# Side-chain changes in a nanobody directed at a bacterial rhodanese domain

A surface that mixes hydrocarbon with charge poses a chemical problem: a binder must cover the nonpolar groups without cutting the polar ones off from water and leaving them unpaired. The site studied here, on a rhodanese domain-containing protein from Pseudomonadota, was such a surface, with aliphatic and aromatic side chains lying beside glutamates and exposed backbone.

Target sequence: MMKCFLLVSLLAFSAGANAKPIVPVPEQIPGAQRVDAEAVIEVANKFKNLVIIDSRIPGDRKIGYIEHSISLPDAKTNCKSLAKIIPGKSAPALFYCNGVKCGRSVVATRIALQCGYTNVYWFRGGFEEWKSKEYPYLHE

Starting nanobody (VHH): EVKLVESGGGLVQPGGSLRLSCAASGSHDTLWKGGWYRQTPGKQRDLVADILVMYHMGYGDSVKGRFTISRDNTKNTVYLQMNSLKPEDTAVYYCYGQSKREDQYWGQGTQVTVSS

Here is the predicted structure of the unmutated complex.
């Protein structure tokens, strides 16, 4: 009689000094509504007070950016910085970055949800989808 | 097939106002850019104003503060409110539209004349 021993390896990830959590780019963000480029336009038509937040680094805006979007990189996103640009917790806000491999808008969107914003949209396809679909954009 | 239909041109005294309209027909798709250009004889068409699908507005320097562009996406219509009109604003005004596939459309033009 061979007894199979099941070895359960517990892999503990230890956080070292200055280590940051890995932020994978999910398909969905609970509490936010995922939108594509067409839905960004629909949301902007539905809510004239929509705040569009570009979570990319500032240099990306020289290449192009979505109209009316405000530069607020994920690294500068917190409850205070959001309160300066989103006029209330129920006001509509939409976050984007470059595309499906960009974690910056995920970080920013999760911070906004933690700060208590309740009408939050996430444009996962980001500026790459916007540009590939030939929608208009601006440059700095 | 998209067709642009302009209205609202005419003769007005200096300091007067006109409102131009441009309705896009033949498609349910919202134009991602609409606007107005103007042309005087012997010159190229100059941008007067444009407006993007989410309402970002641009103006030519000579009309800034006097003209207001707007749009109604439910009617697929672009408007130009022209206030404080000057003789220099006399031109043929052309509606311009661009679809999301970069197809470009032009109206036939409407004459605006500002004269005493």
């Amino acid at each position: 009689m061979m007894k199979c021993f099941l070895l359960v390896s517990l892999l503990a990830f230890s956080a070292g000094a200055n280590a940051k959590p890995i932020v994978p780019v999910p398909e969905q963000i609970p509490g936010a509504q995922r939108v594509d480029a067409e839905a960004v336009i629909e949301v902007a038509n539905k809510f004239k007070n929509l705040v569009i937040i570009d979570s990319r680094i500032p240099g990306d805006r020289k290449i192009g950016y979505i109209e009316h979007s405000i530069s607020l990189p994920d690294a500068k996103t917190n409850c205070k910085s959001l309160a300066k640009i989103i006029p209330g917790k129920s006001a509509p806000a939409l976050f984007y970055c470059n595309g499906v491999k960009c974690g910056r808008s995920v970080v920013a969107t999760r911070i906004a949800l933690q700060c208590g914003y309740t009408n939050v949209y996430w444009f996962r396809g980001g500026f790459e989808e916007w540009k590939s679909k030939e929608y208009p954009y601006l440059h700095e | 097939e998209v067709k642009l239909v302009e209205s609202g041109g005419g003769l007005v005294q200096p300091g007067g106002s006109l409102r131009l309209s441009c309705a896009a027909s033949g498609s349910h798709d919202t134009l991602w850019k609409g606007g107005w250009y103007r042309q005087t004889p012997g010159k190229q068409r100059d941008l007067v104003a444009d407006i993007l699908v989410m309402y970002h507005m641009g103006y030519g320097d000579s009309v800034k503060g006097r003209f207001t562009i707007s749009r109604d996406n439910t009617k697929n219509t672009v408007y130009l409110q022209m206030n404080s009109l000057k003789p220099e604003d006399t031109a043929v005004y052309y509606c311009y539209g661009q679809s999301k596939r970069e197809d470009q459309y032009w109206g036939q033009g409407t004459q605006v004349t500002v004269s005493s």

All structures and outcomes were computed, so each verdict reflects a predicted interface score and no measured affinity. Residues are numbered sequentially along each chain, without an antibody numbering scheme.

At the start, the binder's CDR2 lay against target Ile41, Glu67, His68 and Trp130, while CDR1 and CDR3 met the target loop around Tyr135. Each trial changed only the binder and was compared with the current lead, initially the starting nanobody.

## Trial 1

The first changes were p.Asp29Arg in CDR1 and p.Met54Leu in CDR2. Asp29 had no stable contact, whereas Met54 reached target Val40, Ile41, Ala44, Ile52, Glu67 and Trp130. Predicted binding was improved, and both changes were carried forward.

Leu54 retained target Ile41, Glu67 and Trp130, binder Val53 gained Trp130, and Arg29 grazed target Glu38 and Tyr135. Leucine may have fitted with less loss of flexibility than methionine, or arginine may have suited the nearby glutamate.

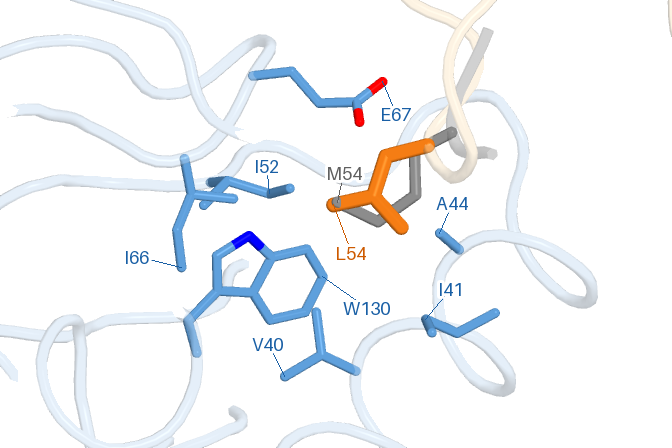
The p.Met54Leu change, old side chain gray and new one orange, with target residues including Ile41, Glu67 and Trp130 in blue. Throughout, dashed lines are the polar contacts of just the one model drawn; a bond that most other predictions lack is treated as absent in the text.

## Trial 2

In CDR2, p.Val53Leu was paired with p.Tyr55Gly. Val53 had rested on target Ile41, Trp130 and Pro136, and Tyr55 had hydrogen-bonded to target Asn45 and Lys48. Predicted affinity was lower.

Leu53 missed target Trp130, and Gly55 kept only the backbone bond to target Glu67. Either loss could have contributed.

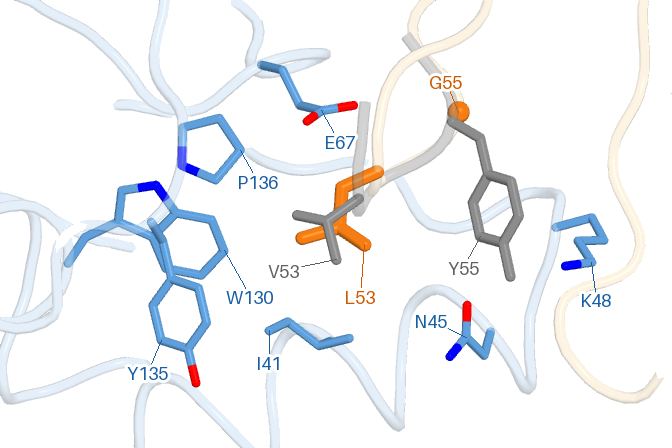
The p.Val53Leu and p.Tyr55Gly changes beside target Ile41, Asn45, Lys48 and Trp130.

## Trial 3

Here p.Tyr55Gly accompanied p.Thr30Lys and p.Trp32Arg in CDR1. Thr30 had no lasting contact, Trp32 lay on target Tyr135 and Pro136, and Tyr55 still bonded to target Asn45 and Lys48. The variant was a better predicted binder and became the current lead.

Arg32 preserved the packing and added hydrogen bonds to the backbone of target Lys133 and Glu134, plausibly because arginine carries donors at the end of a long aliphatic stem. Lys30 found no steady partner. The gain came despite losing the tyrosine's side-chain bonds and the contact of framework Asn73 with target Asn45.

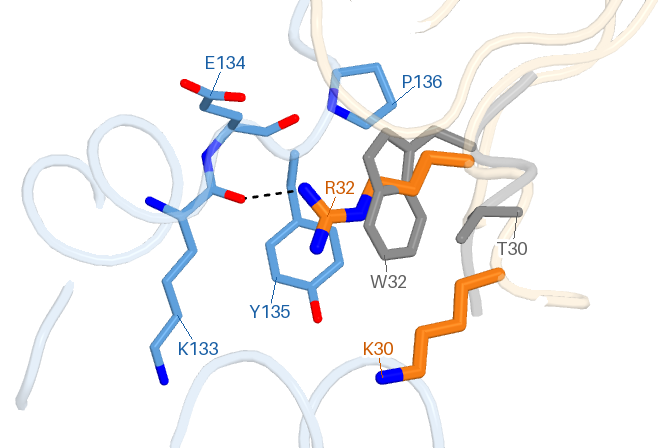
The p.Trp32Arg and p.Thr30Lys changes near target Lys133, Glu134, Tyr135 and Pro136.

## Trial 4

This trial combined p.Leu52Ser in CDR2 with p.Lys100Arg in CDR3. Leu52 had covered target Glu67, Pro136 and Leu138, and Lys100 had leaned on target Glu134. The variant was inferior by the score.

The binder shifted, leaving Ser52 just brushing target His68 and Arg100 against target Pro136 and Tyr137. Binder Arg32 lost its bond to target Lys133. Small, polar serine probably could not replace leucine's nonpolar support.

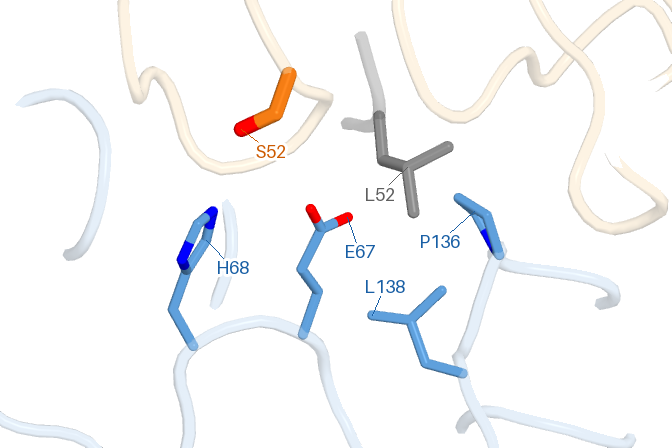
The p.Leu52Ser change with target Glu67, His68, Pro136 and Leu138.

## Trial 5

The changes p.Arg32Asp and p.Leu52Phe replaced the arginine bonded to the target backbone and the leucine lying on target Glu67, Pro136 and Leu138. Predicted binding was reduced.

Phe52 met the same partners, and Asp32 still touched target Tyr135 and Pro136, but the hydrogen bonds disappeared. A carboxylate cannot donate to backbone carbonyls, which offered a likely explanation, although the phenyl ring may also have fitted poorly.

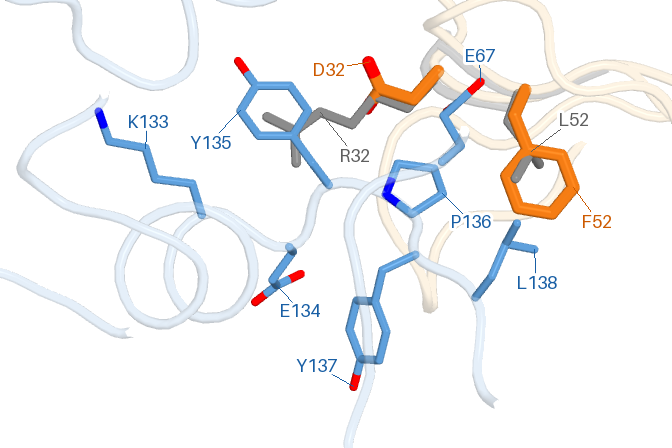
The p.Leu52Phe and p.Arg32Asp changes among target Glu67, Lys133, Glu134, Pro136 and Leu138.

## Trial 6

Next came p.Val53Arg, p.Leu54Ser and, in CDR3, p.Arg101Ala. Val53 and Leu54 had shared target Ile41 and Trp130, while Arg101 only skimmed target Glu134. Predicted affinity was far lower.

No reliable binding pose emerged. Placing charged and polar groups on the nonpolar patch was a plausible cause, but there were no modelled contacts to confirm it.

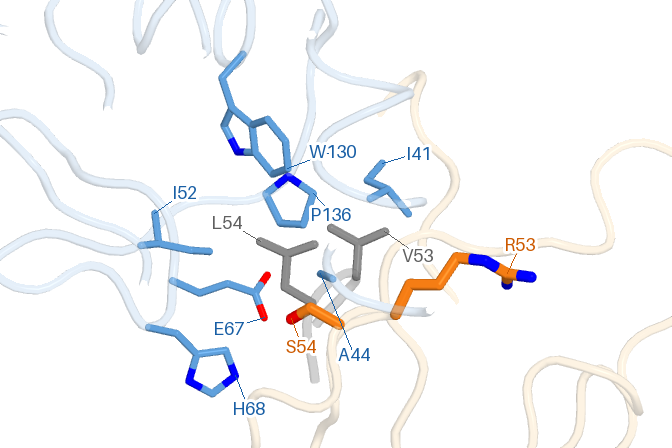
The p.Leu54Ser and p.Val53Arg changes, overlaid on the earlier design's pose, near target Ile41, Trp130 and Pro136.

## Trial 7

The changes p.Leu52Ser and p.Lys100Arg returned with p.His56Ser. Leu52 and His56 had both packed against target Glu67 and Leu138, His56 also made backbone bonds to target Glu67 and His68, and Lys100 touched target Glu134. This was a much poorer predicted binder.

In a displaced pose, Ser52 bonded to target Glu67 and Arg100 to target Tyr137, while Ser56 rested on target His68 without the backbone bonds. The new polar contacts apparently did not compensate for the lost packing and backbone pairing.

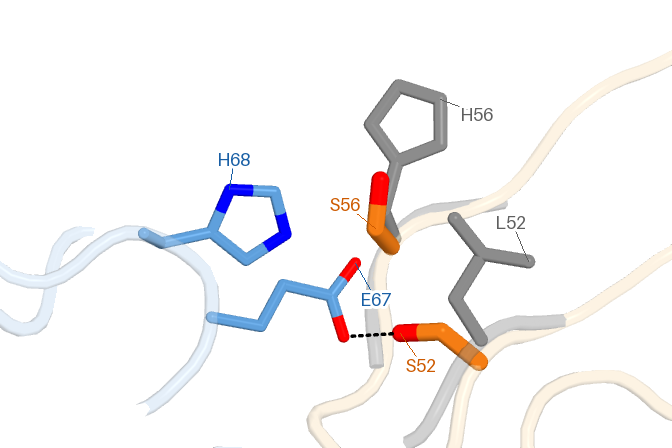
The p.His56Ser and p.Leu52Ser changes at target Glu67 and His68, with the old binder overlaid on the new pose.

## Trial 8

This variant carried p.Val53Leu, p.His56Ser and p.Lys100Arg. Val53 had contacted the target's nonpolar patch, His56 its Glu67, His68 and Leu138, and Lys100 its Glu134. Predicted binding was reduced.

Leu53 kept all of valine's partners, but Ser56 retained only a backbone bond to target Glu67, and Arg100 had no steady contact. Binder Arg32 also lost target Lys133 and Tyr135, suggesting that disturbances in CDR2 could spread to CDR1.

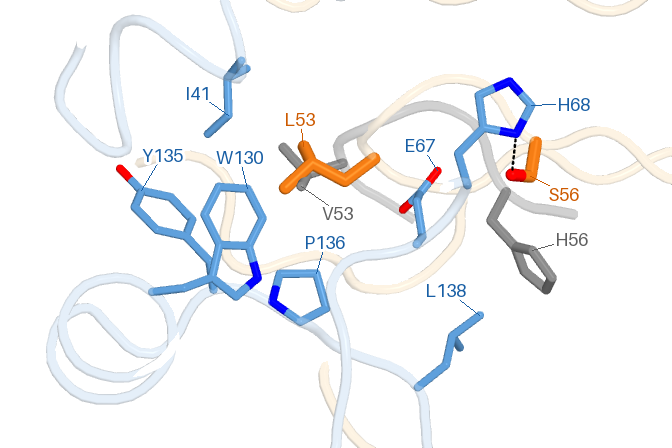
The p.Val53Leu and p.His56Ser changes with target Ile41, Glu67, His68, Trp130 and Leu138.

## Trial 9

The changes were p.Arg32Tyr, p.Leu52Phe and p.Arg101Lys. Arg32 and Leu52 had both lain on target Pro136, and Arg101 had lightly touched target Glu134. By the score, the variant was markedly inferior.

The complex could not be modelled with confidence. Aromatic rings may have crowded the proline while arginine's hydrogen bonds were lost, but this remained conjecture.

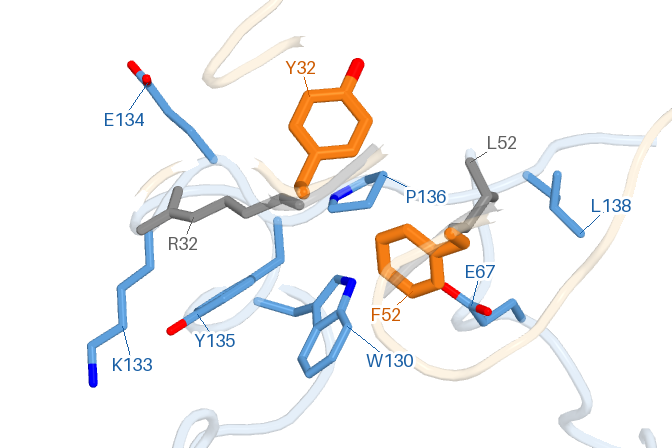
The p.Arg32Tyr and p.Leu52Phe changes, superimposed on the earlier design's pose, around target Lys133, Tyr135, Pro136 and Leu138.

## Trial 10

In this trial, p.Gly34Val in CDR1 joined p.Lys100Arg. Gly34 had no persistent target contact, and Lys100 lay against target Glu134. Predicted affinity was higher, and the current lead took on both changes.

Arg100 formed a salt bridge with target Glu134, a pairing well suited to its flat guanidinium group. The same change had formed no such bridge in trials 4, 7 and 8, so it probably depended on an intact CDR2 or on Val34. The valine stayed clear of the target but may have steadied the binder.

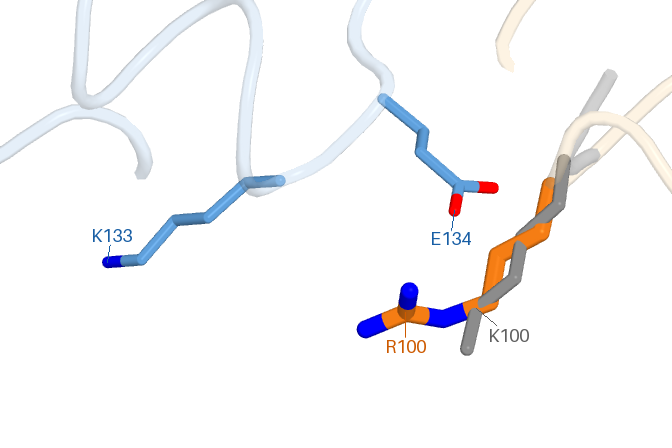
The p.Lys100Arg change beside target Lys133 and Glu134.

## Trial 11

All three CDRs were altered by p.Arg32Met, p.Val53Gln and p.Arg101Tyr. Arg32 had bonded to the backbone of target Lys133, Val53 had packed on target Ile41, Trp130 and Pro136, and Arg101 now made a backbone bond to target Glu134. Predicted binding was greatly reduced.

The pose moved: Met32 slid toward target Tyr137 and Leu138, Gln53 lost target Trp130, and Tyr101 disengaged. Methionine lacks arginine's donors and glutamine is polar, so both seemed ill matched to their sites.

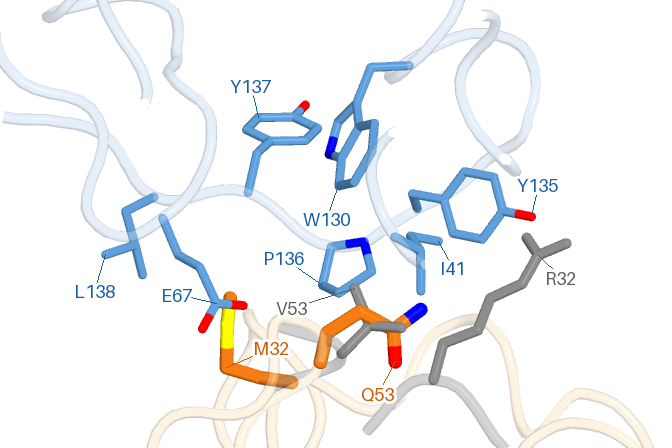
The p.Val53Gln and p.Arg32Met changes with target Ile41, Trp130, Pro136, Tyr137 and Leu138.

## Trial 12

The set p.Leu52Ser, p.Val53Leu and p.Arg101Ser replaced two residues packed on target Pro136 and one whose backbone bonded to target Glu134. The result was a poorer predicted binder.

Ser52 bonded to target His68, Leu53 switched its backbone bond from target Glu67 to Asn45, and Ser101 lost contact. Binder Arg32 left target Lys133 for a salt bridge with Glu67. Shrinking position 52 again coincided with a shifted pose, suggesting that its leucine helped seat the binder.

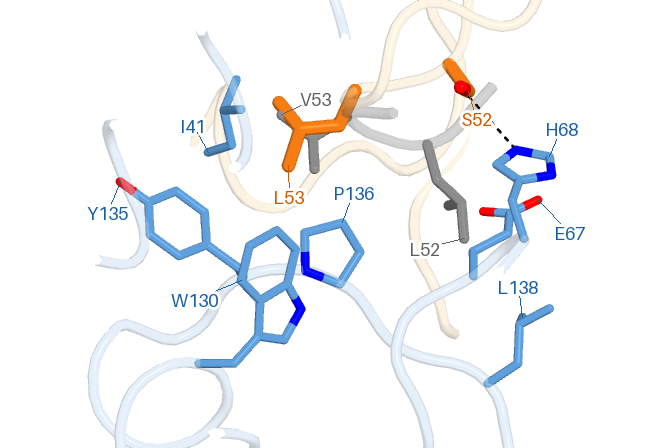
The p.Val53Leu and p.Leu52Ser changes near target Ile41, Glu67, His68 and Pro136.

## Trial 13

Here p.Val53Leu was combined with p.His56Gly. Val53 had sat on the nonpolar patch, and His56 had packed against target Glu67 and Leu138. Predicted affinity was substantially lower.

Leu53 kept valine's partners and Gly56 kept the backbone bonds, yet the binder moved and its Arg32 lost target Lys133 and Tyr135. Backbone bonding alone seemed insufficient without histidine's packing, though the longer leucine may have shared responsibility.

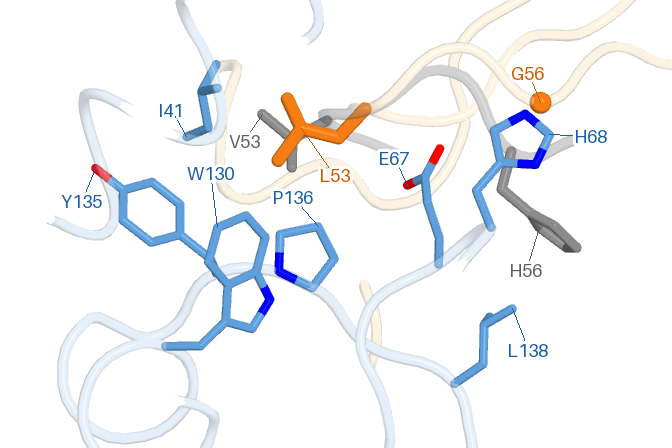
The p.Val53Leu and p.His56Gly changes beside target Glu67, His68, Trp130 and Leu138.

## Trial 14

This trial introduced p.Lys33Arg, p.Val53Thr and p.Leu54Tyr. Lys33 in CDR1 had grazed target Pro136, while Val53 and Leu54 covered target Ile41 and Trp130. The variant was far inferior by the score.

No dependable pose was obtained. Threonine and tyrosine may have brought unpaired hydroxyls into the nonpolar patch, with the ring adding excess bulk.

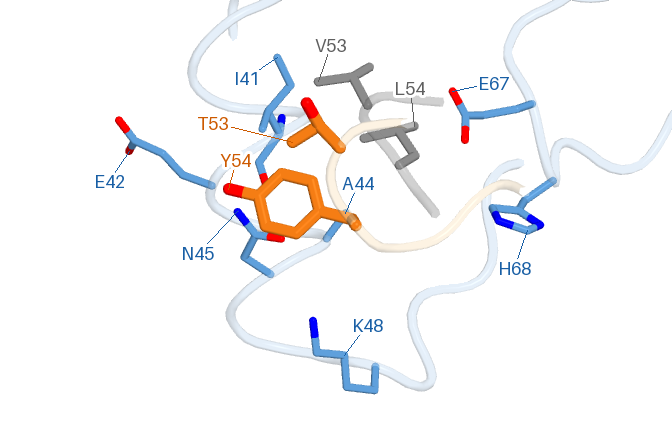
The p.Leu54Tyr and p.Val53Thr changes, placed on the earlier design's pose, near target Ile41, Ala44, Asn45 and Glu67.

## Trial 15

The changes p.Leu52Ser and p.Arg101Ser were tried together. Leu52 had spanned target Glu67, Pro136 and Leu138, and Arg101 had a backbone bond to target Glu134. Predicted binding was sharply reduced.

Ser52 scarcely reached target His68, Ser101 disengaged, and the pose shifted. Binder Lys30 and Arg32 formed salt bridges with target Glu134 and Glu67, respectively, but these apparently could not replace the original fit.

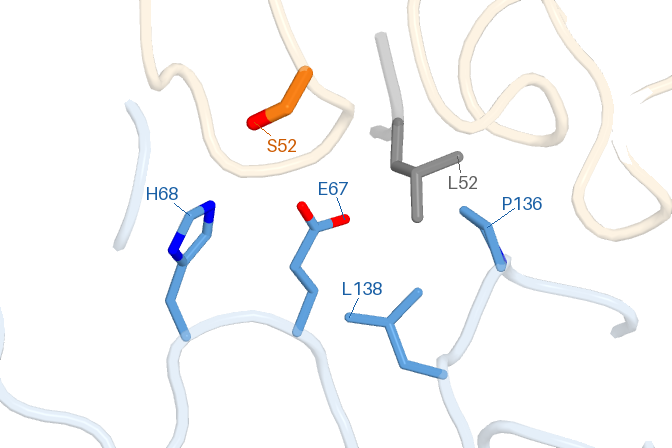
The p.Leu52Ser change amid target Glu67, His68, Pro136 and Leu138.

## Trial 16

Next, p.Leu54Ile was paired with p.Ser99Phe in CDR3. Leu54 had packed on target Ile41, Glu67 and Trp130, and Ser99 had brushed target Glu134. Predicted affinity was lower.

In the altered pose, Ile54 met target Ile52 and His68 and lost its backbone bonds, while Phe99 had no stable partner. As isoleucine is leucine's isomer, the position of the branch may have mattered, although the phenylalanine's effect was not separated.

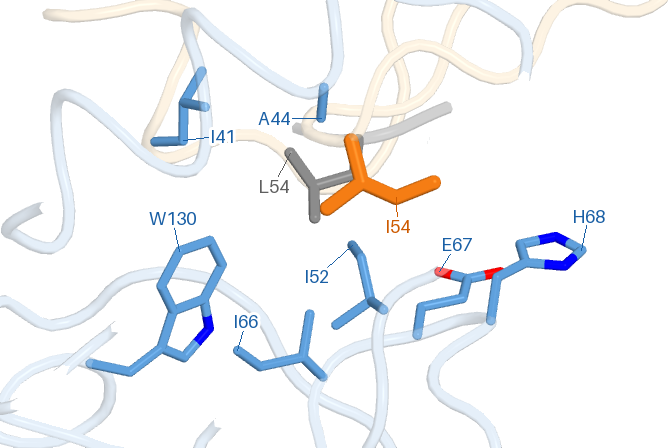
The p.Leu54Ile change with target Ile41, Ile52, Glu67, His68 and Trp130.

## Trial 17

The changes p.Val53Ile and p.Leu54Phe enlarged two residues that had packed on target Ile41 and Trp130 and made backbone bonds to target Glu67. The variant proved a far poorer predicted binder.

Phe54 reached widely, including to target Val40, Ala44, Ile52 and Ile66, but the pose shifted and neither position kept its bond to Glu67. The extra bulk probably pushed CDR2 out of register.

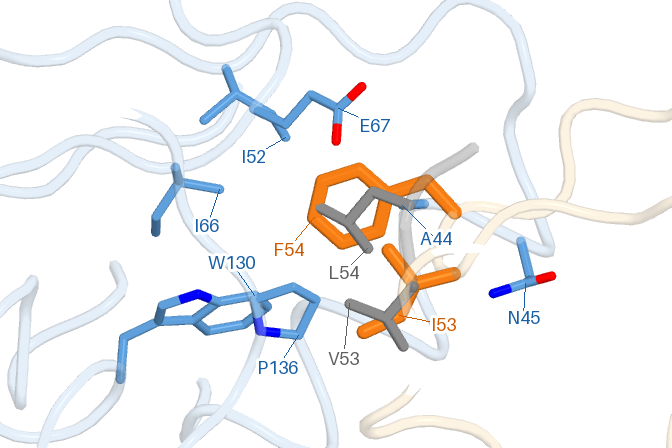
The p.Leu54Phe and p.Val53Ile changes among target Ala44, Ile52, Ile66, Glu67 and Trp130.

## Trial 18

The changes p.Arg32Tyr and p.His56Val replaced the arginine bonded to target Lys133 and the histidine contacting target Glu67, His68 and Leu138. Predicted binding was strongly reduced.

Tyr32 still packed on target Tyr135 and Pro136 but lacked the hydrogen bond. Val56 lost target Leu138 and the backbone bond to His68. Packing without those polar links was probably inadequate.

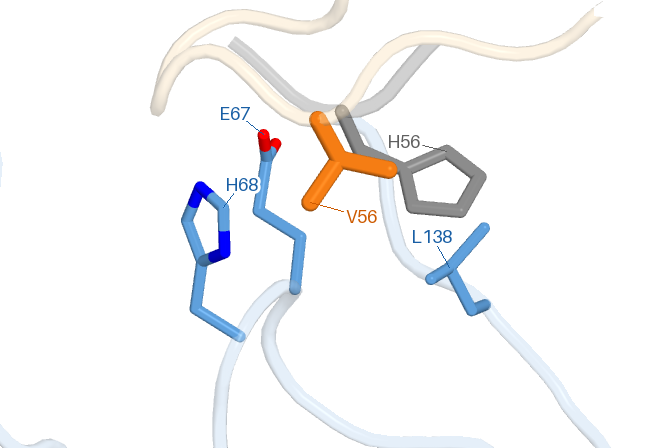
The p.His56Val change next to target Glu67, His68 and Leu138.

## Final design and the target's preferences

The best design came from trial 10 and carried p.Asp29Arg, p.Thr30Lys, p.Trp32Arg, p.Gly34Val, p.Met54Leu, p.Tyr55Gly and p.Lys100Arg. Its predicted affinity was far higher than that of the starting nanobody, and its interface was modelled with confidence.

Final sequence: EVKLVESGGGLVQPGGSLRLSCAASGSHRKLRKVGWYRQTPGKQRDLVADILVLGHMGYGDSVKGRFTISRDNTKNTVYLQMNSLKPEDTAVYYCYGQSRREDQYWGQGTQVTVSS

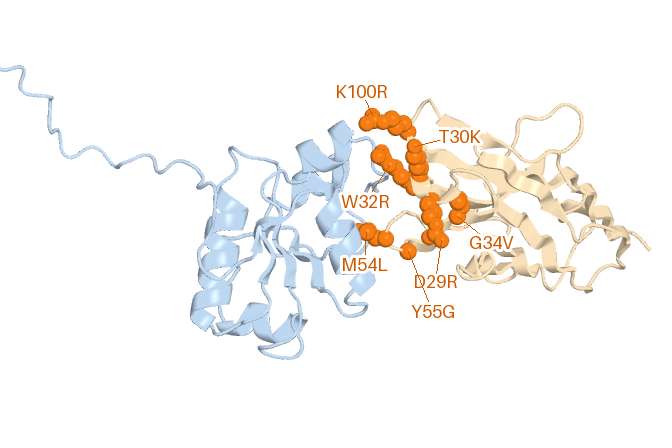
The whole final complex, with the target pale blue, the binder pale orange and side chains differing from the start as orange spheres.

Because changes were always made in groups, individual preferences remained inferences. The predictions favored moderately sized aliphatic side chains in CDR2: Leu52 over target Pro136 and Leu138, and Val53 and Leu54 over target Ile41 and Trp130. The backbone of binder residues 53 to 56 paired with target Glu67 and His68. Glycine sufficed at position 55, whereas position 56 fared best with histidine, which also reached target Leu138.

Around this core, the predictions favored arginine at binder position 32, to lie on target Tyr135 and Pro136 while bonding to the Lys133 backbone. They also favored arginine at position 100, opposite target Glu134, with binder Arg101 adding a backbone bond to that glutamate.

The predictions disfavored variants with polar or bulkier residues at binder positions 52 to 54, isoleucine at 54, smaller residues at 56, or replacements for Arg32 or Arg101. Above all, they argued against extra packing or salt bridges gained at the cost of displacing the CDR2 backbone from target Glu67 and His68.